Binder design against an Xcc1710-like protein

The target is the Xcc1710-like domain-containing protein from Gammaproteobacteria.

Target sequence: MELIQERPDFDYVLRGADGQRVLVNDQTLTASCIVSPQRLVTAWPVSALAMLTEDTLAPLFDLKPDVILLGTGERQSFPPASVMAAVLGRGIGLEPMTNAACARTYNVLAGEGRKVVAAFVLPG

Starting minibinder, 64 residues: QKRIEFEIKLKSGKVFELNLPIDKHYDPALLLHRFFAQNGADDISDEEFREAVKKFREIARELQ

A model of the two together, with the target as the first chain:
């Protein structure tokens, strides 16, 4: 018996996100997480934008992205200026957006083979 | 700088007329995301967004 399975071009598909959860493939995540085409980080200890530092950004940098999409919840917010400097200083693009926009934009970029990382900050 | 003009009609009935630059260094998905965020397109579906990006890329390819 041949099982034909629809295969996306990448392993982790974002099925939706809001201010409280992120849906990745068949999983519902309620803690902050980092999603890339080939890796999922489920326990990112960042529950508010103010907790972003160069140290808490390290998991994002380890994935070697060209662009980071930063899901800031139900409304777009700006991360601390030190975060902007750290990301831009590494030649990485940074785009803050709502969690819903982050999920849909990530799927497009990942589907085009881009080195995209979606980072979702959830309140805990 | 070359620019792309096209119209997007959402299922909601909202209509957007886009006039956006073609730039090899700008990602069409990010450009369109910014446009929709700035123009109150919070009801755009994932499918509509994906199709808008696809249309932008197709038109850009034909102009180059």
């Amino acid at each position: 018996m041949e099982l034909i399975q629809e295969r996306p071009d990448f392993d982790y598909v974002l099925r939706g996100a809001d201010g409280q959860r992120v849906l990745v493939n068949d999983q519902t995540l309620t803690a902050s997480c980092i999603v890339s085409p080939q890796r999922l980080v489920t326990a990112w200890p960042v529950s508010a934008l103010a907790m972003l530092t160069e140290d808490t950004l390290a998991p994002l940098f380890d994935l070697k992205p060209d662009v980071i999409l930063l899901g800031t919840g139900e409304r777009q917010s700006f991360p601390p200026a030190s975060v902007m400097a750290a990301v831009l200083g590494r030649g990485i693009g940074l785009e803050p957006m709502t969690n819903a926009a982050c999920a849909r934009t990530y799927n497009v970029l990942a589907g085009e083979g881009r080195k995209v990382v979606a980072a979702f900050v959830l309140p805990g | 700088q070359k620019r792309i003009e096209f119209e997007i009609k959402l299922k909601s009935g909202k209509v957007f007329e886009l006039n956006l630059p073609i730039d090899k260094h700008y990602d069409p998905a990010l450009l369109l995301h910014r446009f929709f965020a700035q123009n109150g397109a919070d009801d755009i579906s994932d499918e509509e967004f994906r199709e808008a990006v696809k249309k932008f890329r197709e038109i850009a390819r034909e102009l180059q």

Every structure and every change in binding described here is a computed prediction, not a measurement.

Do the binder substitutions E5S, H33R and F56L together bring a gain in affinity? No, predicted affinity falls sharply. In the binder's first helix, H33 rests against target M97, while binder E5 and F56 make no lasting contact with the target. The variant has no reliable modelled placement, and the blame cannot be divided among its substitutions. The starting design remains the current lead.

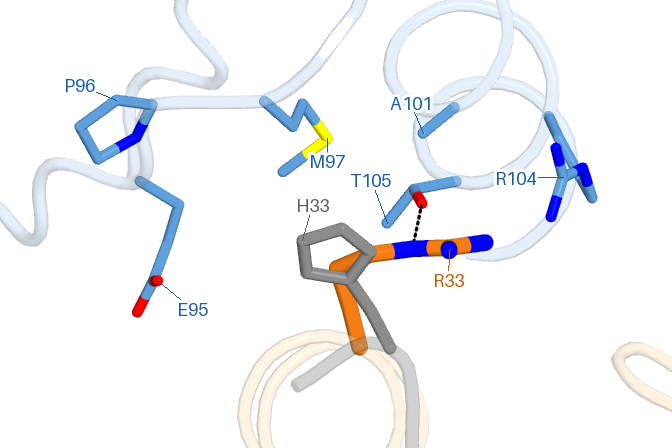
H33R near target E95, M97 and R104, with the old side chain in gray, the new one in orange and target residues in blue. Throughout, dashed lines are the polar contacts of just the one model drawn; a bond that most other predictions lack is treated as absent in the text.

Does L30F reduce how well the binder holds onto the target? Yes, the predicted hold is greatly reduced. Binder L30, also in the first helix, grazes target V67, L69, E95, T105 and L109. Phenylalanine keeps the position hydrophobic, yet no convincing complex emerges. Its larger, more rigid ring may not fit the space these residues leave.

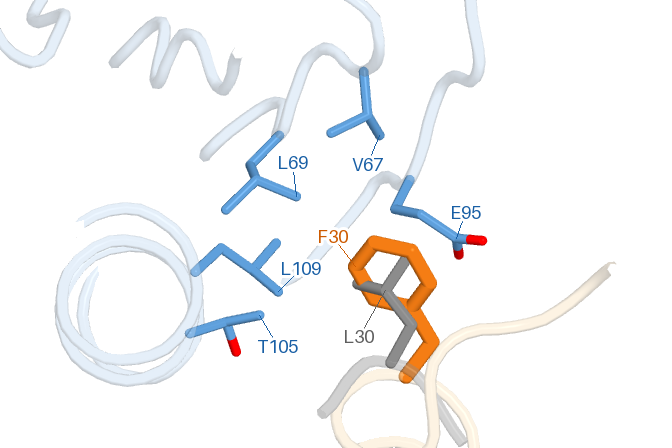
L30F among target V67, L69, E95, T105 and L109.

Would a variant with D27I, D46R and F49I bind better or worse than the current lead? Far worse, by prediction. Binder D27 forms a salt bridge from its loop to target R114, though it also lies near the like-charged target E112. In the binder's second helix, D46 and F49 lean on target R104, and F49 also meets target V108. The variant cannot be placed with confidence. Setting one arginine beside another or losing the ring could each hurt, but this trial does not separate the causes.

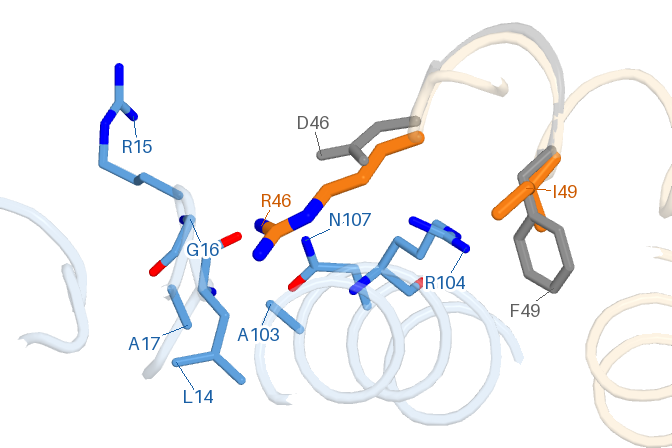
D46R and F49I laid onto the earlier design's pose, near target R15, R104 and N107.

How would you describe the impact of H33Y on binding? Strongly negative, the prediction says. Binder H33 sits against target M97, and with tyrosine in its place the model no longer settles on a bound arrangement. Aromatic rings often pair well with methionine, so the difficulty is more likely one of shape. Tyrosine is longer than histidine and has little freedom to bend away from its neighbours.

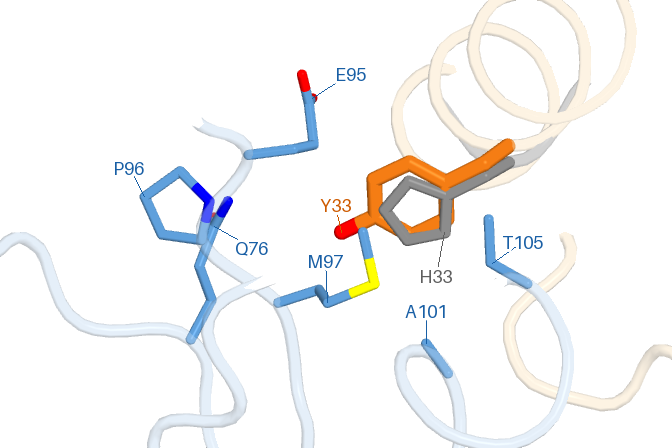
H33Y near target Q76, E95, M97 and T105.

Is the F49H variant a stronger binder than the current lead? No, it is predicted to be much weaker. The ring of binder F49 lies against target R104 and V108, and with histidine there the binder finds no dependable position. Histidine is smaller and more polar, so it is probably a poor partner for a valine and the hydrocarbon stretch of an arginine.

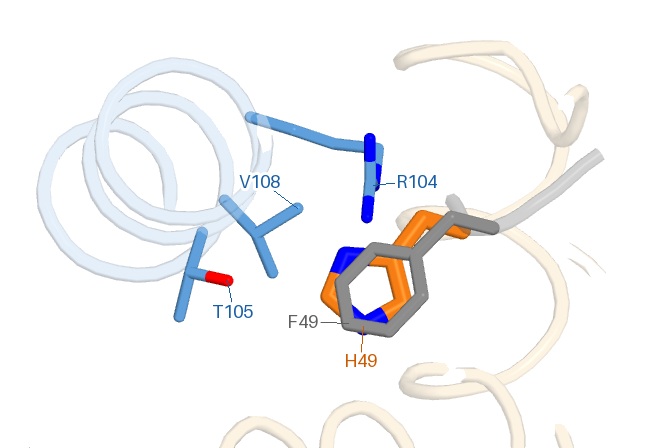
F49H beside target R104, T105 and V108.

What is the net effect on binding when the current lead receives A41G and R57K? A net gain in predicted binding. Binder A41, in a loop, has no regular contact with the target, whereas G41 brushes target R104. In the second helix, K57 keeps the salt bridge that R57 makes with target E112, though it no longer lies as snugly against that residue. Elsewhere, binder L30 settles against target E95.

Glycine allows backbone angles that alanine resists, which may help the binder seat itself, but neither substitution is tested alone. Both are carried forward, and this variant becomes the current lead.

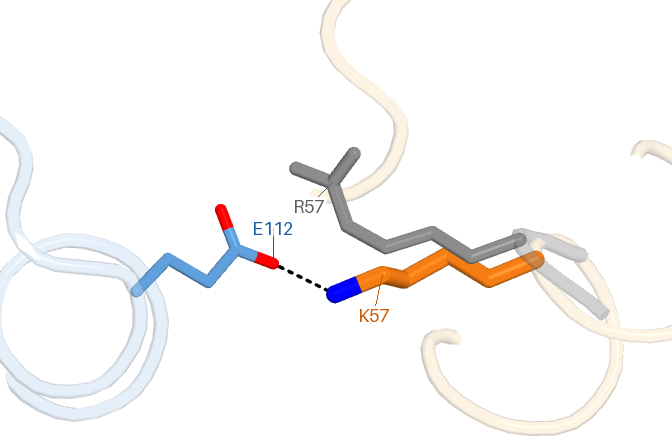
R57K next to target E112.

Do L20I, H33R and A60R add up to a gain in affinity? No, they reduce the computed affinity. Binder positions 20, in the second strand, and 60, in the second helix, have no sustained contact with the target before or after. R33 retains the histidine's contact with target M97 and adds a hydrogen bond to target Q76, a salt bridge to target E95 and packing against target A101 and T105. Meanwhile, binder D46 loses its packing against target R104.

The added contacts do not explain a loss. Fitting in the long arginine may carry a cost, or the other substitutions may disturb the binder's own fold. A side chain with more partners does not guarantee a better design.

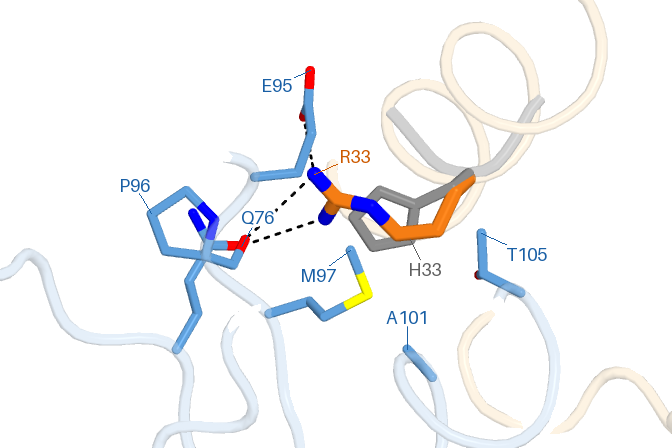
H33R among target Q76, E95, M97, A101 and T105.

Do I44G and R50E loosen the binder's hold on the target? Yes, the modelled hold is far weaker. Binder I44 reaches from its loop to lie against target R104, and glycine, having no side chain, leaves only a faint contact. Binder position 50, in the second helix, just skims target V108 as either arginine or glutamate. Lost packing around R104 is a plausible cause, although a floppier loop or the charge reversal at position 50 could contribute.

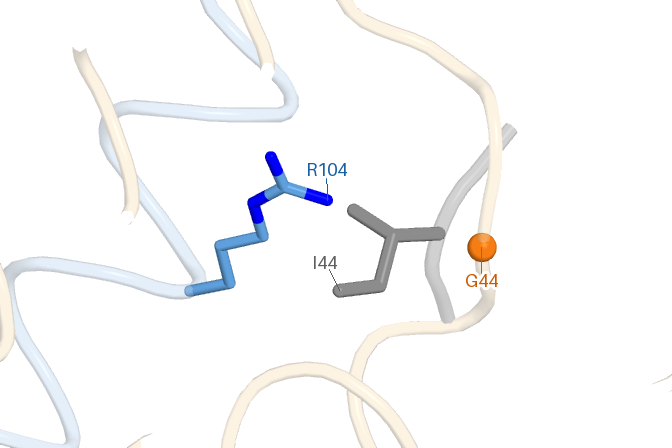
I44G beside target R104.

Would the I8Y variant bind the target better or worse than the current lead? Neither, as it is expected to bind about the same. Position 8 lies in the binder's first strand, where neither isoleucine nor tyrosine engages the target. Binder R34 gains some packing against target E95, to no evident benefit, and the substitution is not kept.

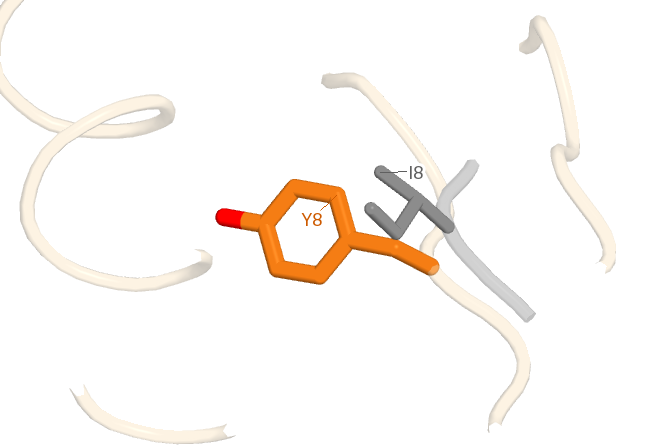
I8Y, with no target residue close enough to be drawn.

What impact do R34S and I44V have on binding? A negative one, according to the prediction. Binder R34, in the first helix, forms a salt bridge with target E95, and the short, uncharged serine makes no lasting contact in its place. Binder V44 still rests against target R104, as isoleucine does. The missing salt bridge is therefore the likelier explanation, though the smaller valine may share the responsibility.

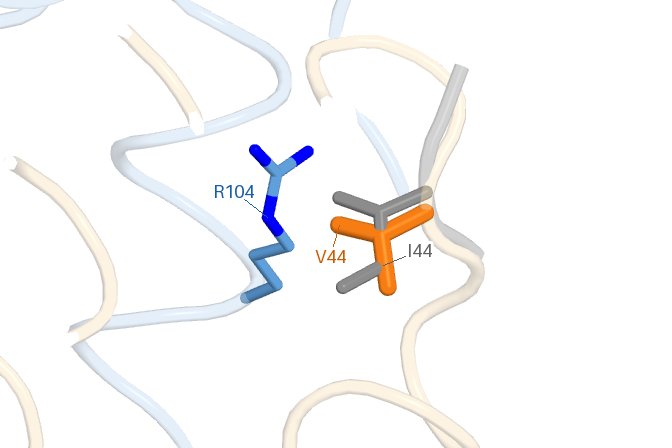
I44V next to target R104.

Is a variant with F49L and K57I a stronger binder than the current lead? No, it is computed to be far weaker. These substitutions remove both the binder ring that covers target R104 and V108 and the positive charge that pairs with target E112. The resulting complex is too uncertain for new contacts to be read from it. Leucine may lack the broad, flat face of phenylalanine, and isoleucine cannot form a salt bridge, so either change could account for the result.

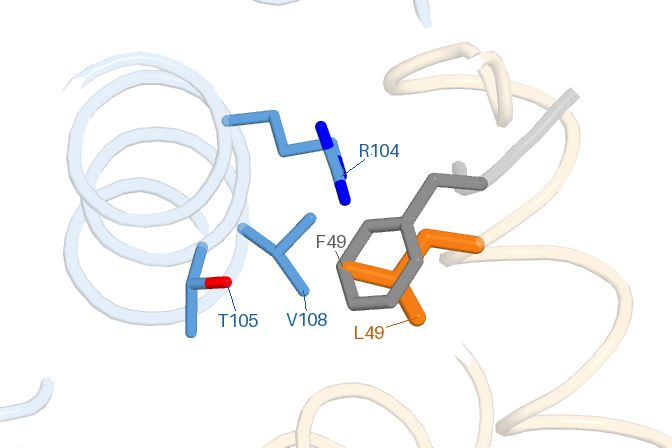
F49L near target R104, T105 and V108.

What is the net effect of adding H33N, R34K and F49N to the current lead? A net loss in modelled binding. Binder N33 exchanges the contact with target M97 for a hydrogen bond to target R104 and packing against target T105. Binder K34 preserves the salt bridge to target E95 and also lies against it. Binder N49 still meets target V108 but gives up R104.

The whole binder shifts as well. Its D42 gains a salt bridge to target R104, its D46 touches and hydrogen-bonds to target N107, and its D27 moves away from target E112. However, binder A29 loses its packing against target V108 and L109. The new polar contacts apparently fail to make up for the hydrophobic ones that are lost.

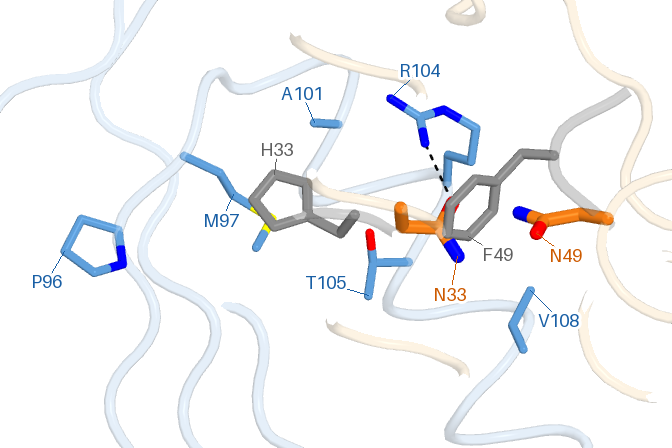
H33N and F49N near target M97, R104, T105 and V108.

Is D27P a gain-of-affinity substitution? Yes, predicted affinity improves. Binder D27 has mixed surroundings, attracted by target R114 but close to the negative charge of target E112. Proline gives up the salt bridge, removes the like-charge pairing and nestles against target L109 and R114. The neighbouring binder residue Y26 also gains a hydrogen bond to target E95.

This spot seems to suit a compact nonpolar residue better than an acid, and proline may also steady the loop ahead of the first helix. Because it is made alone, D27P can take the credit, and it joins A41G and R57K in the current lead.

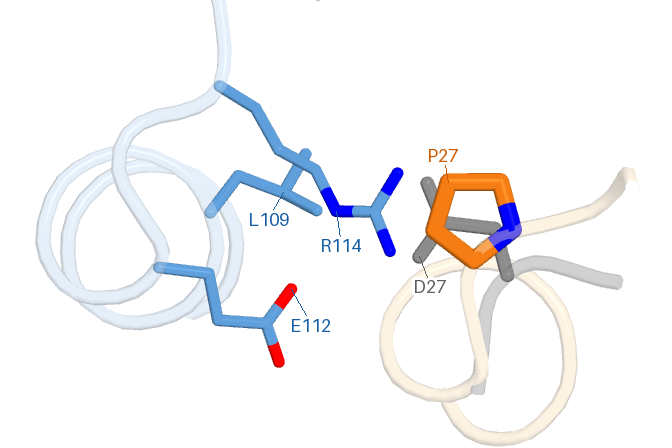
D27P beside target L109, E112 and R114.

Do P27Q, D42W and I44D reduce how well the binder holds onto the target? Yes, the predicted hold drops steeply. In the current lead, binder P27 lies against target L109 and R114, while binder D42 grazes target R104 and I44 presses on it. No trustworthy placement is found for the variant. An aspartate near R104 might look attractive, but isoleucine's hydrophobic contact may matter more there, as the trial containing I44G also suggests. Losing the proline and adding a bulky tryptophan are possible causes too.

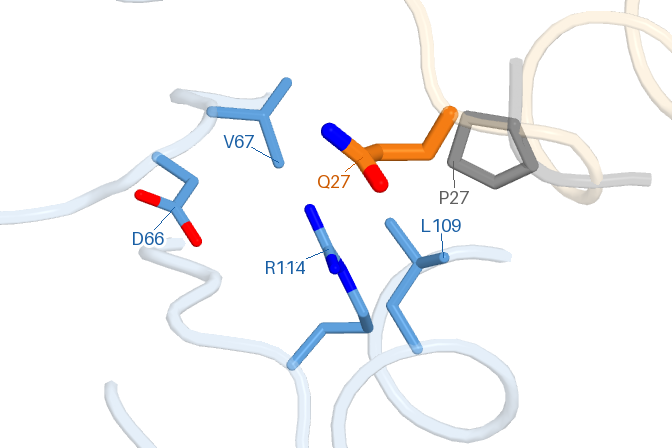
P27Q near target D66, V67, L109 and R114.

Would a variant with K9E, Y26I and D46A bind better or worse than the current lead? Better, by prediction. Binder position 9, in the first strand, has no persistent target contact with either charge. Y26I removes the hydrogen bond to target E95, and A46 only brushes target R104, where D46 lies firmly against it. The gains appear elsewhere: the backbone of binder I44 forms a hydrogen bond to target R104, and binder F49 extends its packing to target T105.

Trimming position 46 may let R104 and the nearby loop fit together more closely, but no single substitution can be credited. All three are carried into the current lead.

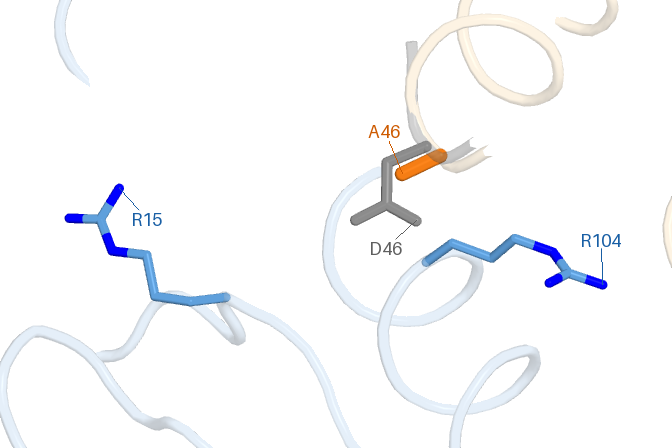
D46A near target R15 and R104.

How would you describe the impact of L30Y, R34I and R50H on binding? Strongly negative, in the model. Binder L30 now sits against target E95 and L109, binder R34 pairs with that same E95, and binder R50 lightly touches target V108. How the variant would sit on the target is unclear. The result echoes earlier trials in which an aromatic ring at position 30 or a lost charge at position 34 accompanies a setback, though their shares cannot be separated here.

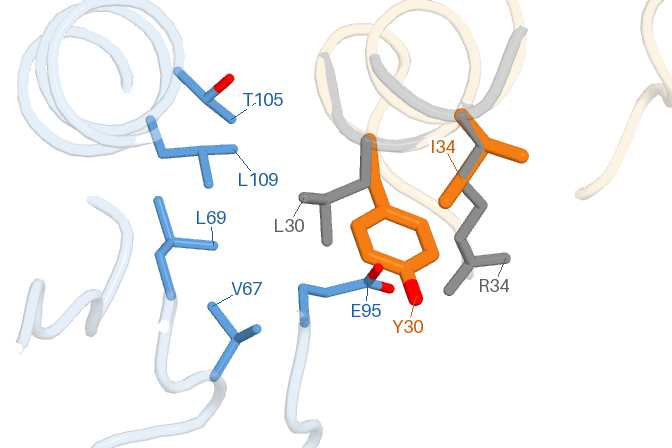
L30Y and R34I laid onto the earlier design's pose, near target V67, L69, E95, T105 and L109.

Is a variant with H33Q, E48D and K54R a stronger binder than the current lead? No, the two are predicted to be roughly equivalent. Binder Q33 keeps the contact with target M97 and adds a hydrogen bond to target R104, which also gains a backbone hydrogen bond with binder D42. Positions 48 and 54, in the binder's second helix, keep their charges and remain without a regular target partner. Glutamine, close to histidine in size, seems acceptable at position 33, but the extra hydrogen bonds bring no clear advantage and the current lead stays as it is.

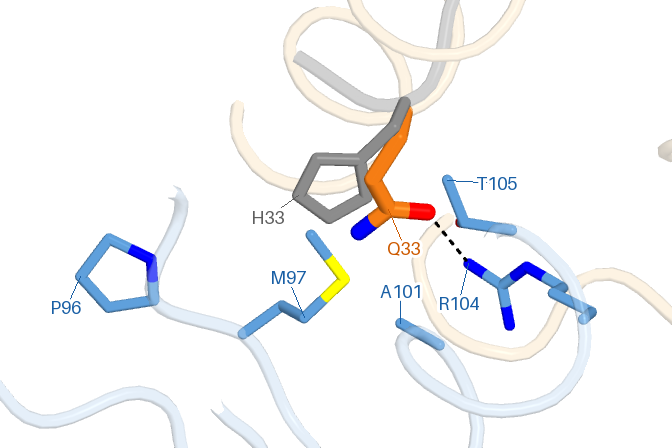
H33Q near target M97, A101, R104 and T105.

What is the net effect on binding when the current lead receives K14R? Essentially no net effect is predicted. Position 14 lies in the binder's second strand, and neither lysine nor arginine makes a lasting contact with the target. Exchanging one positive side chain for another away from the interface probably changes little that the target encounters, and the substitution is not kept.

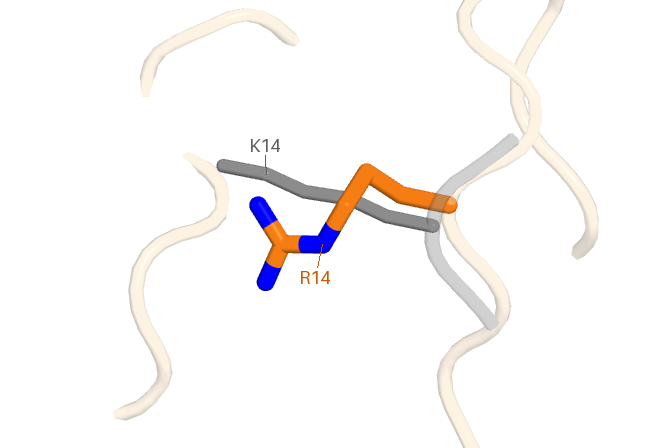
K14R, with no target residue near enough to be shown.

The best design overall carries K9E, Y26I, D27P, A41G, D46A and R57K. It is predicted to bind far better than the starting design, and its interface is modelled with confidence.

Final sequence: QKRIEFEIELKSGKVFELNLPIDKHIPPALLLHRFFAQNGGDDISAEEFREAVKKFKEIARELQ

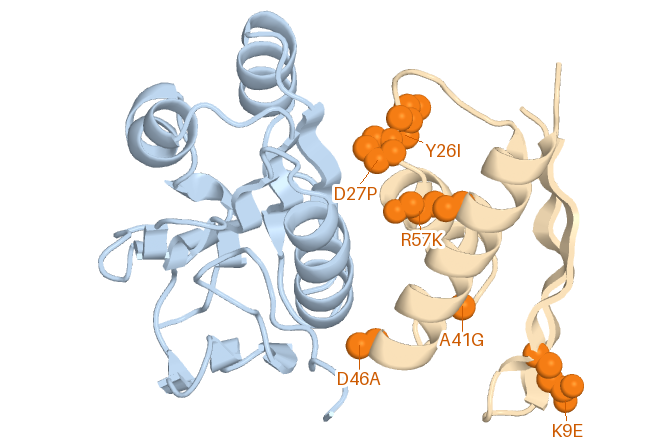
The whole final complex, with the target in pale blue, the binder in pale orange and the side chains that differ from the start as orange spheres.

Against this target, the predictions favor a binder that covers the helix bearing target R104, T105, V108 and L109 with closely fitting nonpolar side chains. On the binder, that means proline at 27 against target L109 and R114, alanine at 29 against target V108 and L109, leucine at 30 against target E95 and L109, and valine at 53 against target V108, although positions 29 and 53 are never varied. It also means phenylalanine at 49 across target R104, T105 and V108, and isoleucine at 44 meeting R104 with both side chain and backbone.

Around this patch, the predictions favor positive side chains at binder positions 34 and 57 to pair with target E95 and E112, and a medium-sized histidine or glutamine at 33 against target M97. Small residues at binder positions 41 and 46 accompany gains, though neither is tested alone. The changes to avoid on the binder appear to be aromatic rings at 30, tyrosine and probably arginine at 33, an acid at 27, smaller or more polar replacements at 44 and 49, and loss of the charge at 34 or 57. Extra polar contacts do not seem worth the price of hydrophobic packing.